Designing a nanobody against a bacterial DUF2442 domain-containing protein

How does a binder cover exposed methionine and tyrosine side chains when aspartates lie all around them? Burying the nonpolar surface is favorable, but taking water away from a carboxylate is costly. This is the problem posed by a site on a bacterial DUF2442 domain-containing protein.

Target: MKVYQYKSPTGLFLIKPQANGRWGLWFKDDLLGSYHSAMAAADDVYMQATGDYDWDSLDDVDIPTDISEWEVVAR

Starting nanobody: QLQLVESGGGLVQAGGSMRLSCAASGTISITYMGWHRQAPGKQRELVAKITDGTPSYDDSVKGRFTISRDNTKNTVYLQMNSLKVEDTAVYYCAARGAPRSSKKYWGQGTQVTVSS

Predicted starting complex, target first:
Amino acid sequence: MKVYQYKSPTGLFLIKPQANGRWGLWFKDDLLGSYHSAMAAADDVYMQATGDYDWDSLDDVDIPTDISEWEVVAR
Amino acid sequence: QLQLVESGGGLVQAGGSMRLSCAASGTISITYMGWHRQAPGKQRELVAKITDGTPSYDDSVKGRFTISRDNTKNTVYLQMNSLKVEDTAVYYCAARGAPRSSKKYWGQGTQVTVSS
Repeated sequence: MKVYQYKSPTGLFLIKPQANGRWGLWFKDDLLGSYHSAMAAADDVYMQATGDYDWDSLDDVDIPTDISEWEVVAR
Repeated sequence: QLQLVESGGGLVQAGGSMRLSCAASGTISITYMGWHRQAPGKQRELVAKITDGTPSYDDSVKGRFTISRDNTKNTVYLQMNSLKVEDTAVYYCAARGAPRSSKKYWGQGTQVTVSS
């Protein structure tokens, strides 16, 4: 199973499969949301619409534009 | 400054087609435009996006939806074919300006209702 990782300036993002066929977006050990696809989770990080105030208000940051730019860290 | 105006939503029978439009007005260069949707009781989630001319689609809509951009009108379209009841949602247009510029823009949303 794939796990996606983005080491951001404010903390580690992970996108992991969930048991119900959805994808969880994790930030610093907190589950921020559940998505129908890993691509949808990555897009919320890019659009800074995650619900985490520190990330969503951060300016002047390079963010992966798509899930394909995230690091794959699992099998 | 940028304003996004959606149009084209409404009621359609399952199996039918509908085209959404999102016109961007303003002076800001746009590198990302996307369509998101929010079904009742659910999060707003990406459906399709176009980044520097390259489209990407959620698996649930691949082969049925097509995103396109008319740069002469600064407008993005979502052509939705073979619509299913599960596609019922409010559809929002989203845009982001030049890289590292953190300005993000969302439209007001347009309702799409697919009846069986």

All structures and effects here come from computational prediction, and real binding may differ. Numbering is sequential along each chain, with no antibody scheme, and residues belong to the nanobody unless marked as the target's. Each candidate is built on and compared with the baseline, the best design so far.

1. Problem: Ser56 in CDR2 grazes target Met39 and Asp66. Is predicted binding gained or reduced with Ser56Asp? Solution: Neither; it is about unchanged, and serine stays. The new carboxylate sits near the like charge of target Asp66, while Lys49 and Arg100 lose salt bridges to target Asp43 and Asp60, respectively. The contacts do not explain why this costs so little.

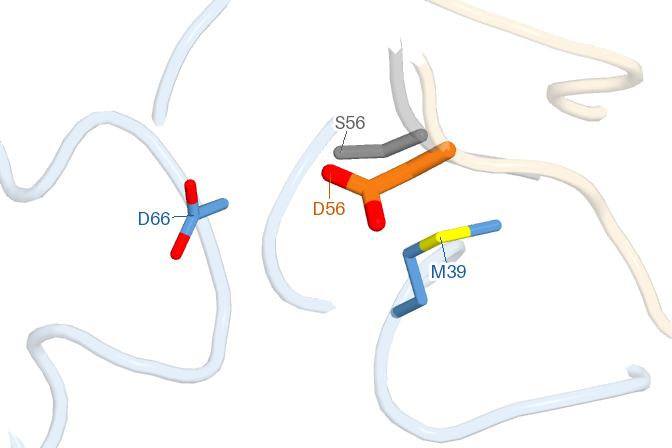
Ser56Asp beside target Met39 and Asp66, with the old side chain gray, the new one orange and target residues blue. Throughout, dashed lines are the polar contacts of just the one model drawn; the text counts only contacts that most of the models share.

2. Problem: In CDR3, Arg100 forms salt bridges with target Asp60 and Asp62, while Lys104 lies against target Met47 and hydrogen-bonds to target Gln48. Is Arg100Asn+Lys104Tyr deleterious to predicted binding? Solution: Yes, severely. No reliable binding geometry emerges. Lost charge pairing and added bulk at 104 are both plausible causes.

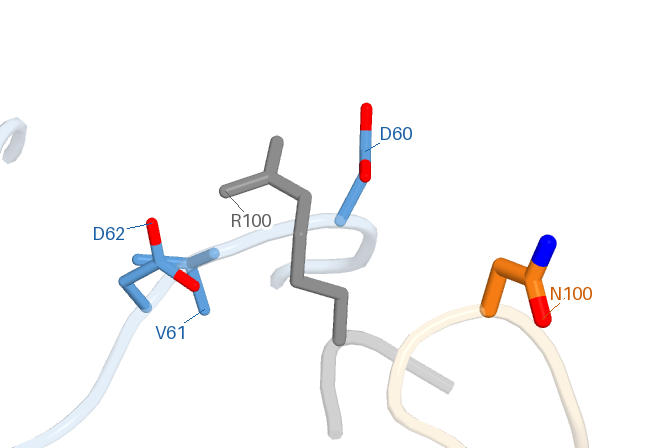
Arg100Asn overlaid on the baseline pose, with target Asp60, Val61 and Asp62.

3. Problem: Lys49 in CDR2 pairs with target Asp43 and Asp66 and hydrogen-bonds to the backbone of target Thr65; Lys104 meets target Met47 and Gln48. Is Lys49Gln+Lys104Gln a predicted improvement over the baseline? Solution: No, it is a large step backward. The nanobody's placement becomes uncertain. Glutamine can donate hydrogen bonds but cannot offset a carboxylate's charge, which may matter at 49, although either mutation could be responsible.

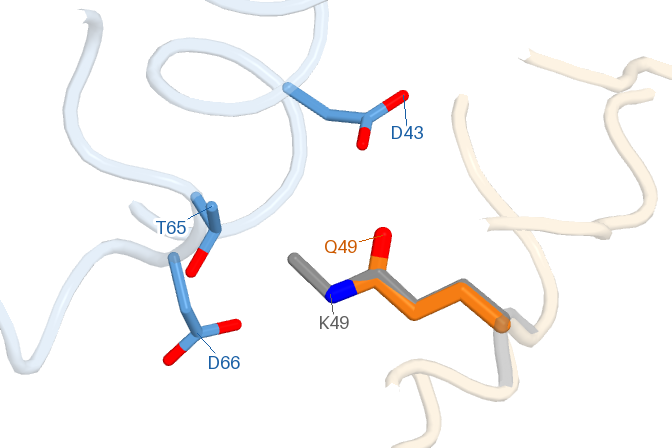
Lys49Gln overlaid on the baseline pose, with target Asp43, Thr65 and Asp66.

4. Problem: In CDR2, Ser56 lightly contacts target Met39 and Asp66, and Asp58 hydrogen-bonds to target His36. Is modelled binding gained or reduced with Ser56Arg+Asp58Tyr? Solution: Reduced. New contacts cannot be assigned with confidence, but two much larger side chains may crowd this edge of the site.

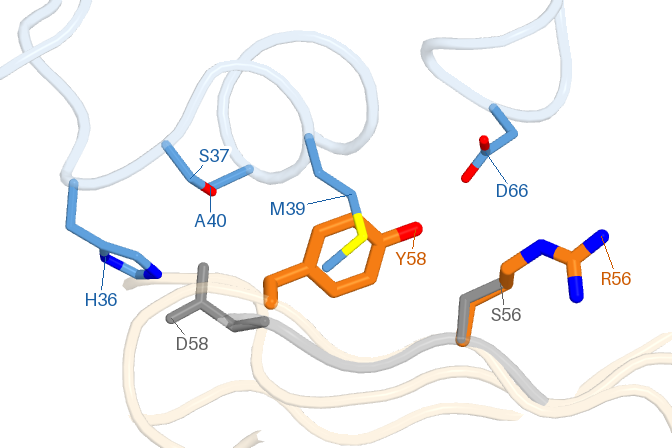
Ser56Arg+Asp58Tyr overlaid on the baseline pose, with target His36, Met39 and Asp66.

5. Problem: Tyr32 in CDR1 hydrogen-bonds to target Asp43 and rests against target Tyr46 and Met47, all helical residues. Is Tyr32Phe expected to be deleterious to binding? Solution: Yes, deleterious. The complex is no longer well defined. Only a hydroxyl is removed, which suggests that target Asp43 needs a polar partner here.

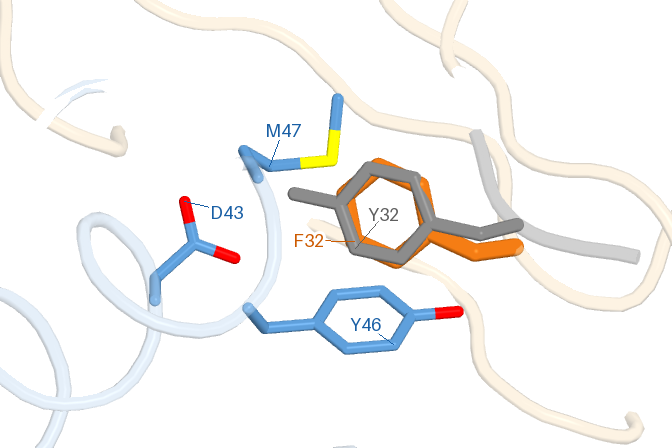
Tyr32Phe with target Asp43, Tyr46 and Met47.

6. Problem: Asp58 hydrogen-bonds to target His36, and Lys104 to target Gln48. Does Asp58Thr+Lys104Leu improve on the baseline's predicted binding? Solution: No, it falls far behind, with no dependable pose. Leucine might seem suited to nearby target Met47, but it is branched and its side chain cannot hydrogen-bond. Losing the carboxylate at 58 may also contribute.

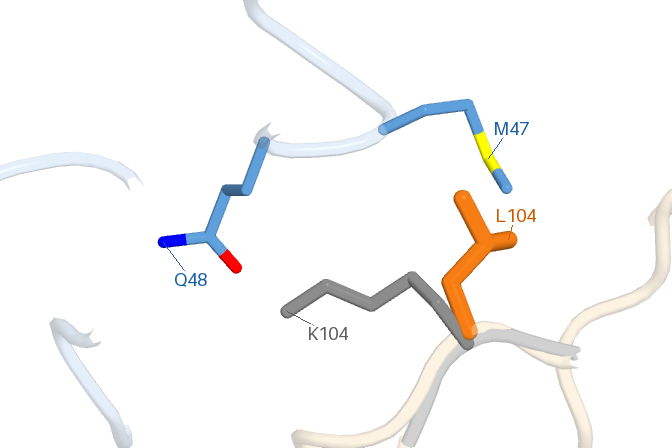
Lys104Leu overlaid on the baseline pose, with target Met47 and Gln48.

7. Problem: Thr31 in CDR1 has no consistent partner, while Lys104 lies on target Met47 and Gln48. Is computed binding gained or reduced with Thr31Tyr+Lys104Trp? Solution: Greatly reduced. The interface is unresolved. The indole may be too large for position 104, though an effect of Tyr31 cannot be excluded.

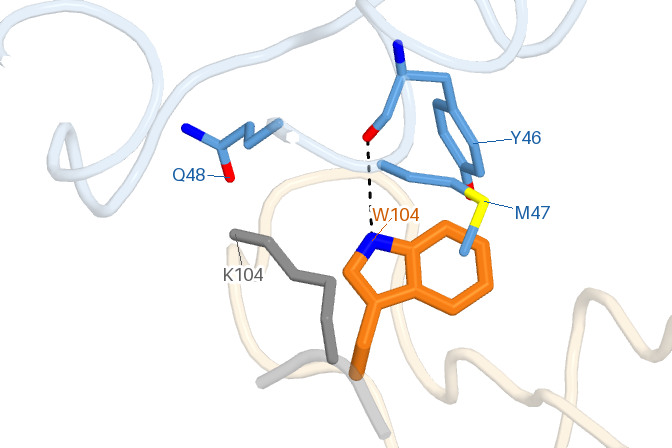
Lys104Trp with target Tyr46, Met47 and Gln48.

8. Problem: Lys104 still contacts target Met47 and Gln48. Is Lys104Ser alone deleterious to predicted binding? Solution: No; it is advantageous and enters the baseline. Serine gives up the bond to target Gln48 but stays against target Met47 and hydrogen-bonds to its backbone. A short polar side chain probably fits closer to the helix, consistent with the poor showing of the paired candidates carrying larger replacements.

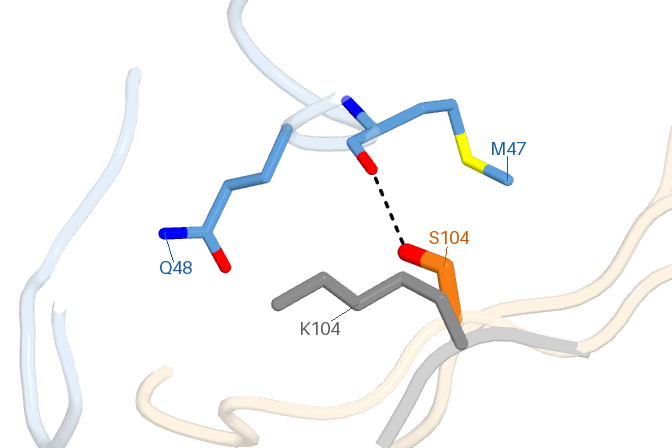
Lys104Ser with target Met47 and Gln48.

9. Problem: Ala94, at the base of CDR3, just reaches target Met47. Is Ala94Met a predicted improvement over the baseline? Solution: No, it is a major setback. No convincing complex forms in the model. Light contact need not mean spare room, and the longer side chain may disturb the loop or the interface.

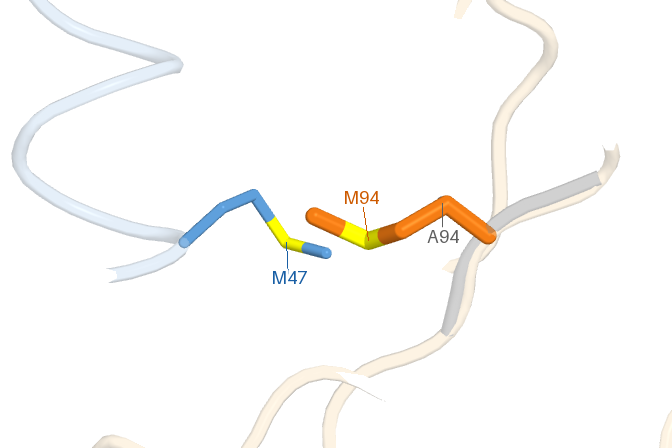
Ala94Met overlaid on the baseline pose, with target Met47.

10. Problem: In CDR3, Ala95 grazes target Met47, while Arg96 lies along target Tyr46 and Met47 and hydrogen-bonds to target Gln48. Is predicted binding gained or reduced with Ala95Val+Arg96Lys? Solution: Gained, and both mutations are kept. Lys96 retains those contacts and bonds to the backbone of target Tyr46. Ser102 gains contacts with target Ser57 and Asp59, although Ser104 loses its hold on target Met47. Val95 still hardly meets the target, so the pair may work by adjusting the loop's shape.

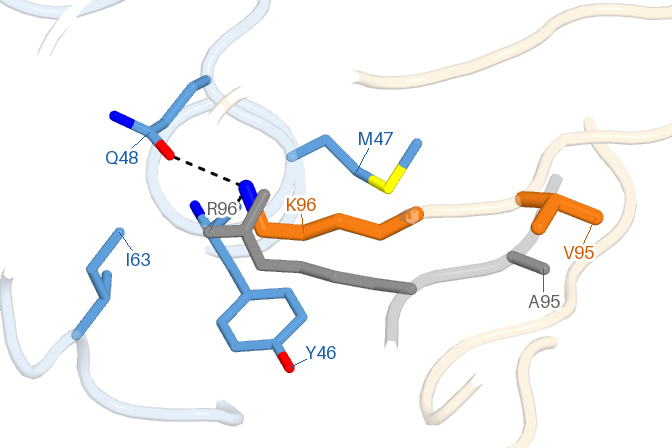
Ala95Val+Arg96Lys with target Tyr46, Met47, Gln48 and Ile63.

11. Problem: Lys49 bridges target Asp43 and Asp66 and bonds to the backbone of target Thr65. Is Lys49Arg deleterious to modelled binding? Solution: No, it is about neutral, and lysine stays. Arginine keeps these links except the one to target Asp66. Either positive side chain appears adequate.

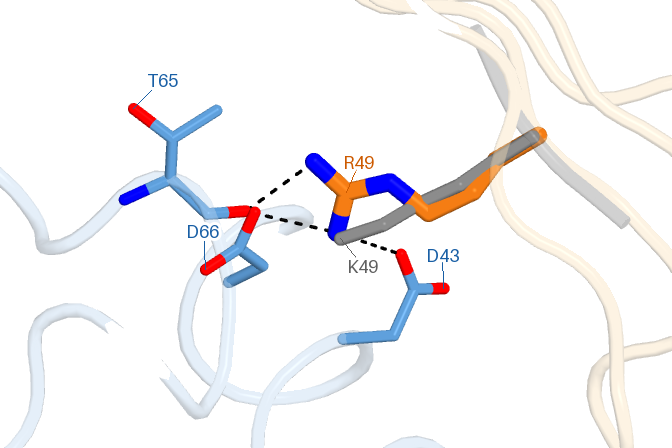
Lys49Arg with target Asp43, Thr65 and Asp66.

12. Problem: Tyr32 engages target Asp43, Tyr46 and Met47; Ser102 in CDR3 touches target Ser57 and hydrogen-bonds to target Asp59. Is Tyr32Ile+Ser102Trp expected to bind better than the baseline? Solution: No, far worse, and its position on the target is uncertain. Like phenylalanine, isoleucine offers target Asp43 no hydrogen bond, which may explain the loss, but tryptophan's share is unknown.

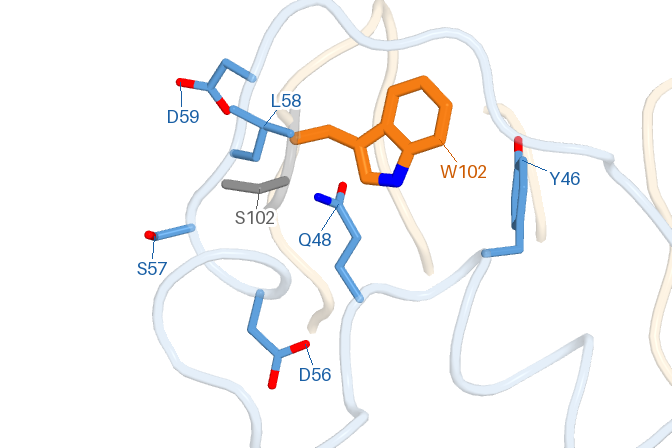
Ser102Trp overlaid on the baseline pose, with target Tyr46, Gln48 and Asp56 through Asp59.

13. Problem: Asp58 now only brushes target His36, Ser37 and Met39, as Ala94 does target Met47. Is computed binding gained or reduced with Asp58His+Ala94Ile? Solution: Sharply reduced, leaving no trustworthy contacts to inspect. Crowding at 94 would agree with the methionine result, though His58 could also be harmful.

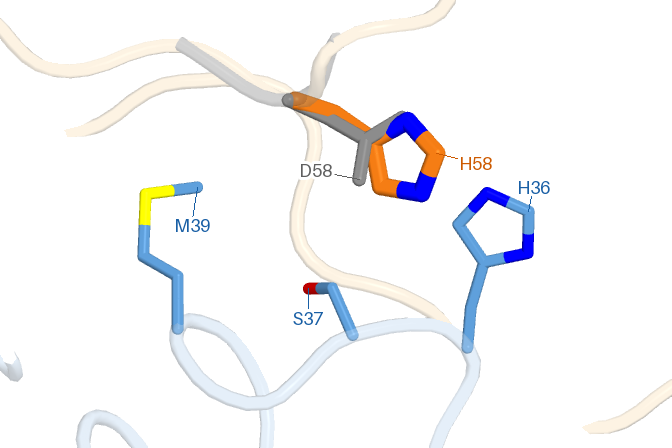
Asp58His overlaid on the baseline pose, with target His36, Ser37 and Met39.

14. Problem: Tyr32 hydrogen-bonds to target Asp43 and covers target Tyr46 and Met47. Is Tyr32Glu deleterious to predicted binding? Solution: Yes, strongly. Glu32 still touches target Tyr46 but brings a negative charge close to target Asp43. The nanobody shifts, breaking the links from Lys49 to target Asp66 and from Lys96 to target Gln48. Repulsion is the likely cause.

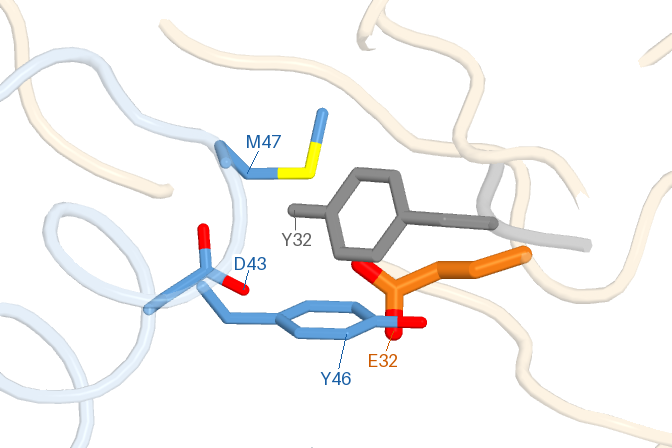
Tyr32Glu with target Asp43, Tyr46 and Met47.

15. Problem: Tyr32 bonds to target Asp43, and Lys96 to target Gln48 and the backbone of target Tyr46. Is Tyr32Arg+Lys96Arg a predicted improvement over the baseline? Solution: Yes, an improvement, and both mutations carry forward. Arg32 forms a salt bridge with target Asp43 while still covering target Tyr46 and Met47. The restored Arg96 makes the same contacts as lysine, and Ser104 regains target Met47. The new charge pair is a plausible explanation, though neither mutation is tested alone.

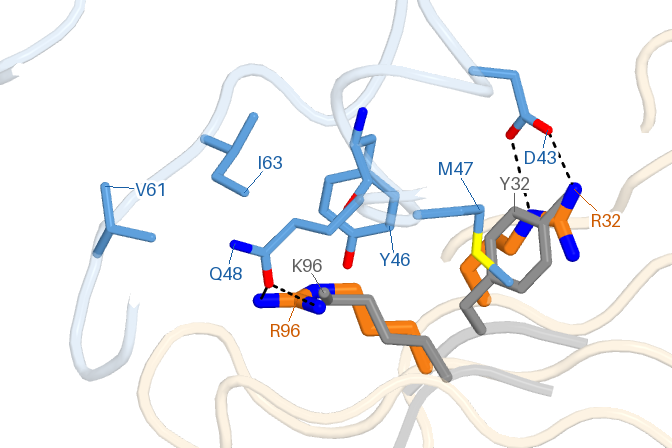
Tyr32Arg+Lys96Arg with target Asp43, Tyr46, Met47 and Gln48.

16. Problem: Ser104 sits against target Met47 and bonds to its backbone. Is modelled binding gained or reduced with Ser104Glu? Solution: Greatly reduced, with no clear docking arrangement. Glutamate is longer and brings negative charge toward an acidic target; either feature could be at fault.

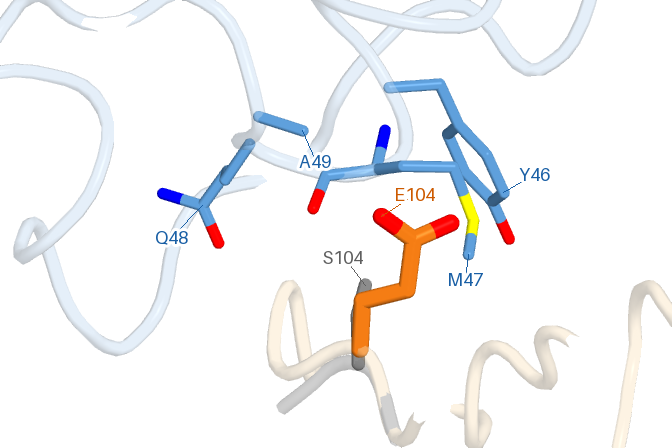
Ser104Glu overlaid on the baseline pose, with target Tyr46 through Ala49.

17. Problem: Thr51 in CDR2 skims target Thr65, and Arg100 pairs with target Asp60 and Asp62. Is Thr51His+Arg100His deleterious to predicted binding? Solution: No, it is roughly neutral, and the baseline stands. His51 rests on target Thr65, while His100 hydrogen-bonds to target Asp60 and stays against target Asp62. Either these contacts compensate for the lost salt bridges, or those bridges contribute little.

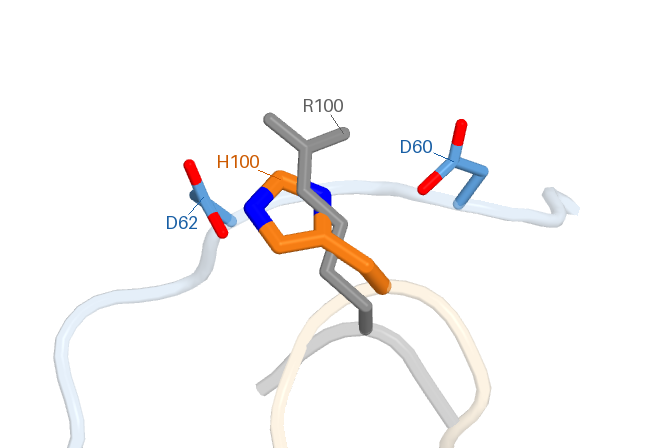
Arg100His with target Asp60 and Asp62.

18. Problem: Arg96 lies across target Tyr46 and Met47, bonding to the former's backbone and to target Gln48. Does Arg96Leu improve on the baseline's computed binding? Solution: No, it is a long step backward, without a credible pose. Leucine lacks the reach, charge and hydrogen-bond donors that arginine and lysine share, so nonpolar contact alone seems insufficient.

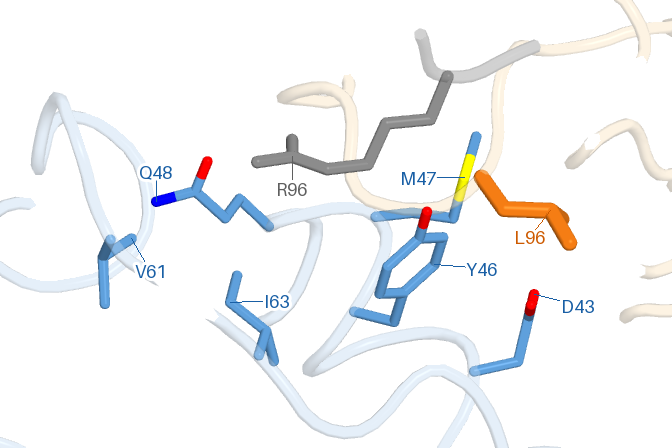
Arg96Leu overlaid on the baseline pose, with target Tyr46, Met47 and Gln48.

19. Problem: Ser102 now rests against target Asp59. Is predicted binding gained or reduced with Ser102Met? Solution: Gained, and methionine is kept. Met102 has no persistent target contact, but Pro99 now meets target Tyr46 and Ile63, and Arg100 reaches target Val61. The benefit is probably indirect, through the conformation of CDR3.

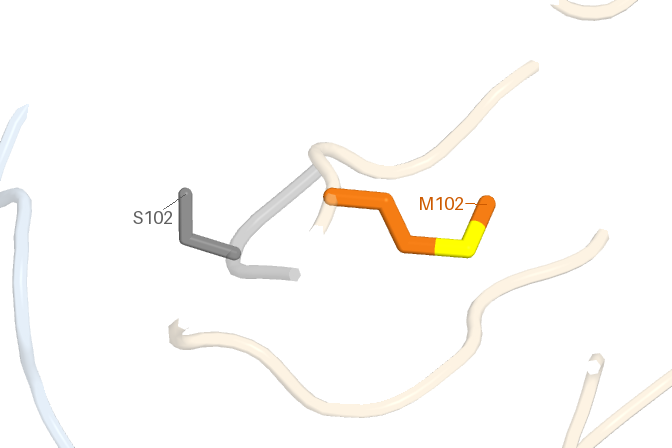
Ser102Met, with the serine-bearing nanobody overlaid on the candidate's pose.

The best design overall is candidate 19, which differs from the start by Tyr32Arg+Ala95Val+Ser102Met+Lys104Ser. It is predicted to bind far better than the start, with a confidently modelled interface.

Final nanobody: QLQLVESGGGLVQAGGSMRLSCAASGTISITRMGWHRQAPGKQRELVAKITDGTPSYDDSVKGRFTISRDNTKNTVYLQMNSLKVEDTAVYYCAVRGAPRSMKSYWGQGTQVTVSS

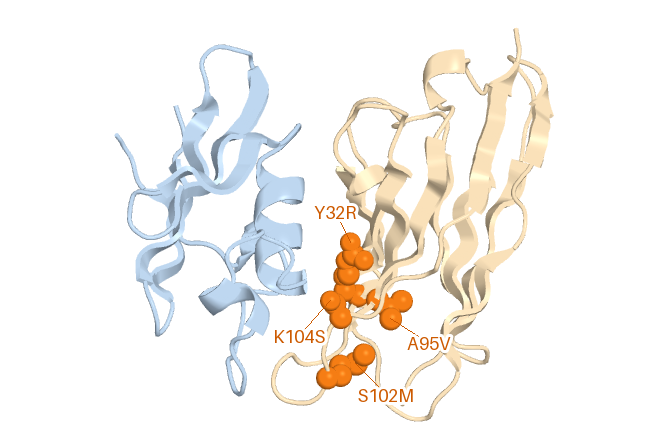
The final complex, with the target pale blue, the nanobody pale orange and side chains that differ from the start as orange spheres.

Against this target, the predictions favor long, positive side chains that combine packing with polar bonds. Arg32 and Lys49 pair with target Asp43, and Lys49 also with target Asp66, while Arg32 and Arg96 cover target Tyr46 and Met47. Lysine or arginine serves at 49 and 96. Arg100 engages target Asp60 and Asp62, though histidine is tolerated there alongside His51.

The modelled framework also contributes, at positions left unvaried: Glu45 pairs with target Arg22, Leu46 lies on target Met39, Ala40 and Asp43, and Trp106 meets target Met47. In CDR3, the predictions favor a small residue at 94 and a small, uncharged, polar one at 104, with Met102 and possibly Val95 helping indirectly. They disfavor acidic residues at 32 and 104, purely nonpolar side chains at 32 and 96, and added bulk at 94 and probably 104.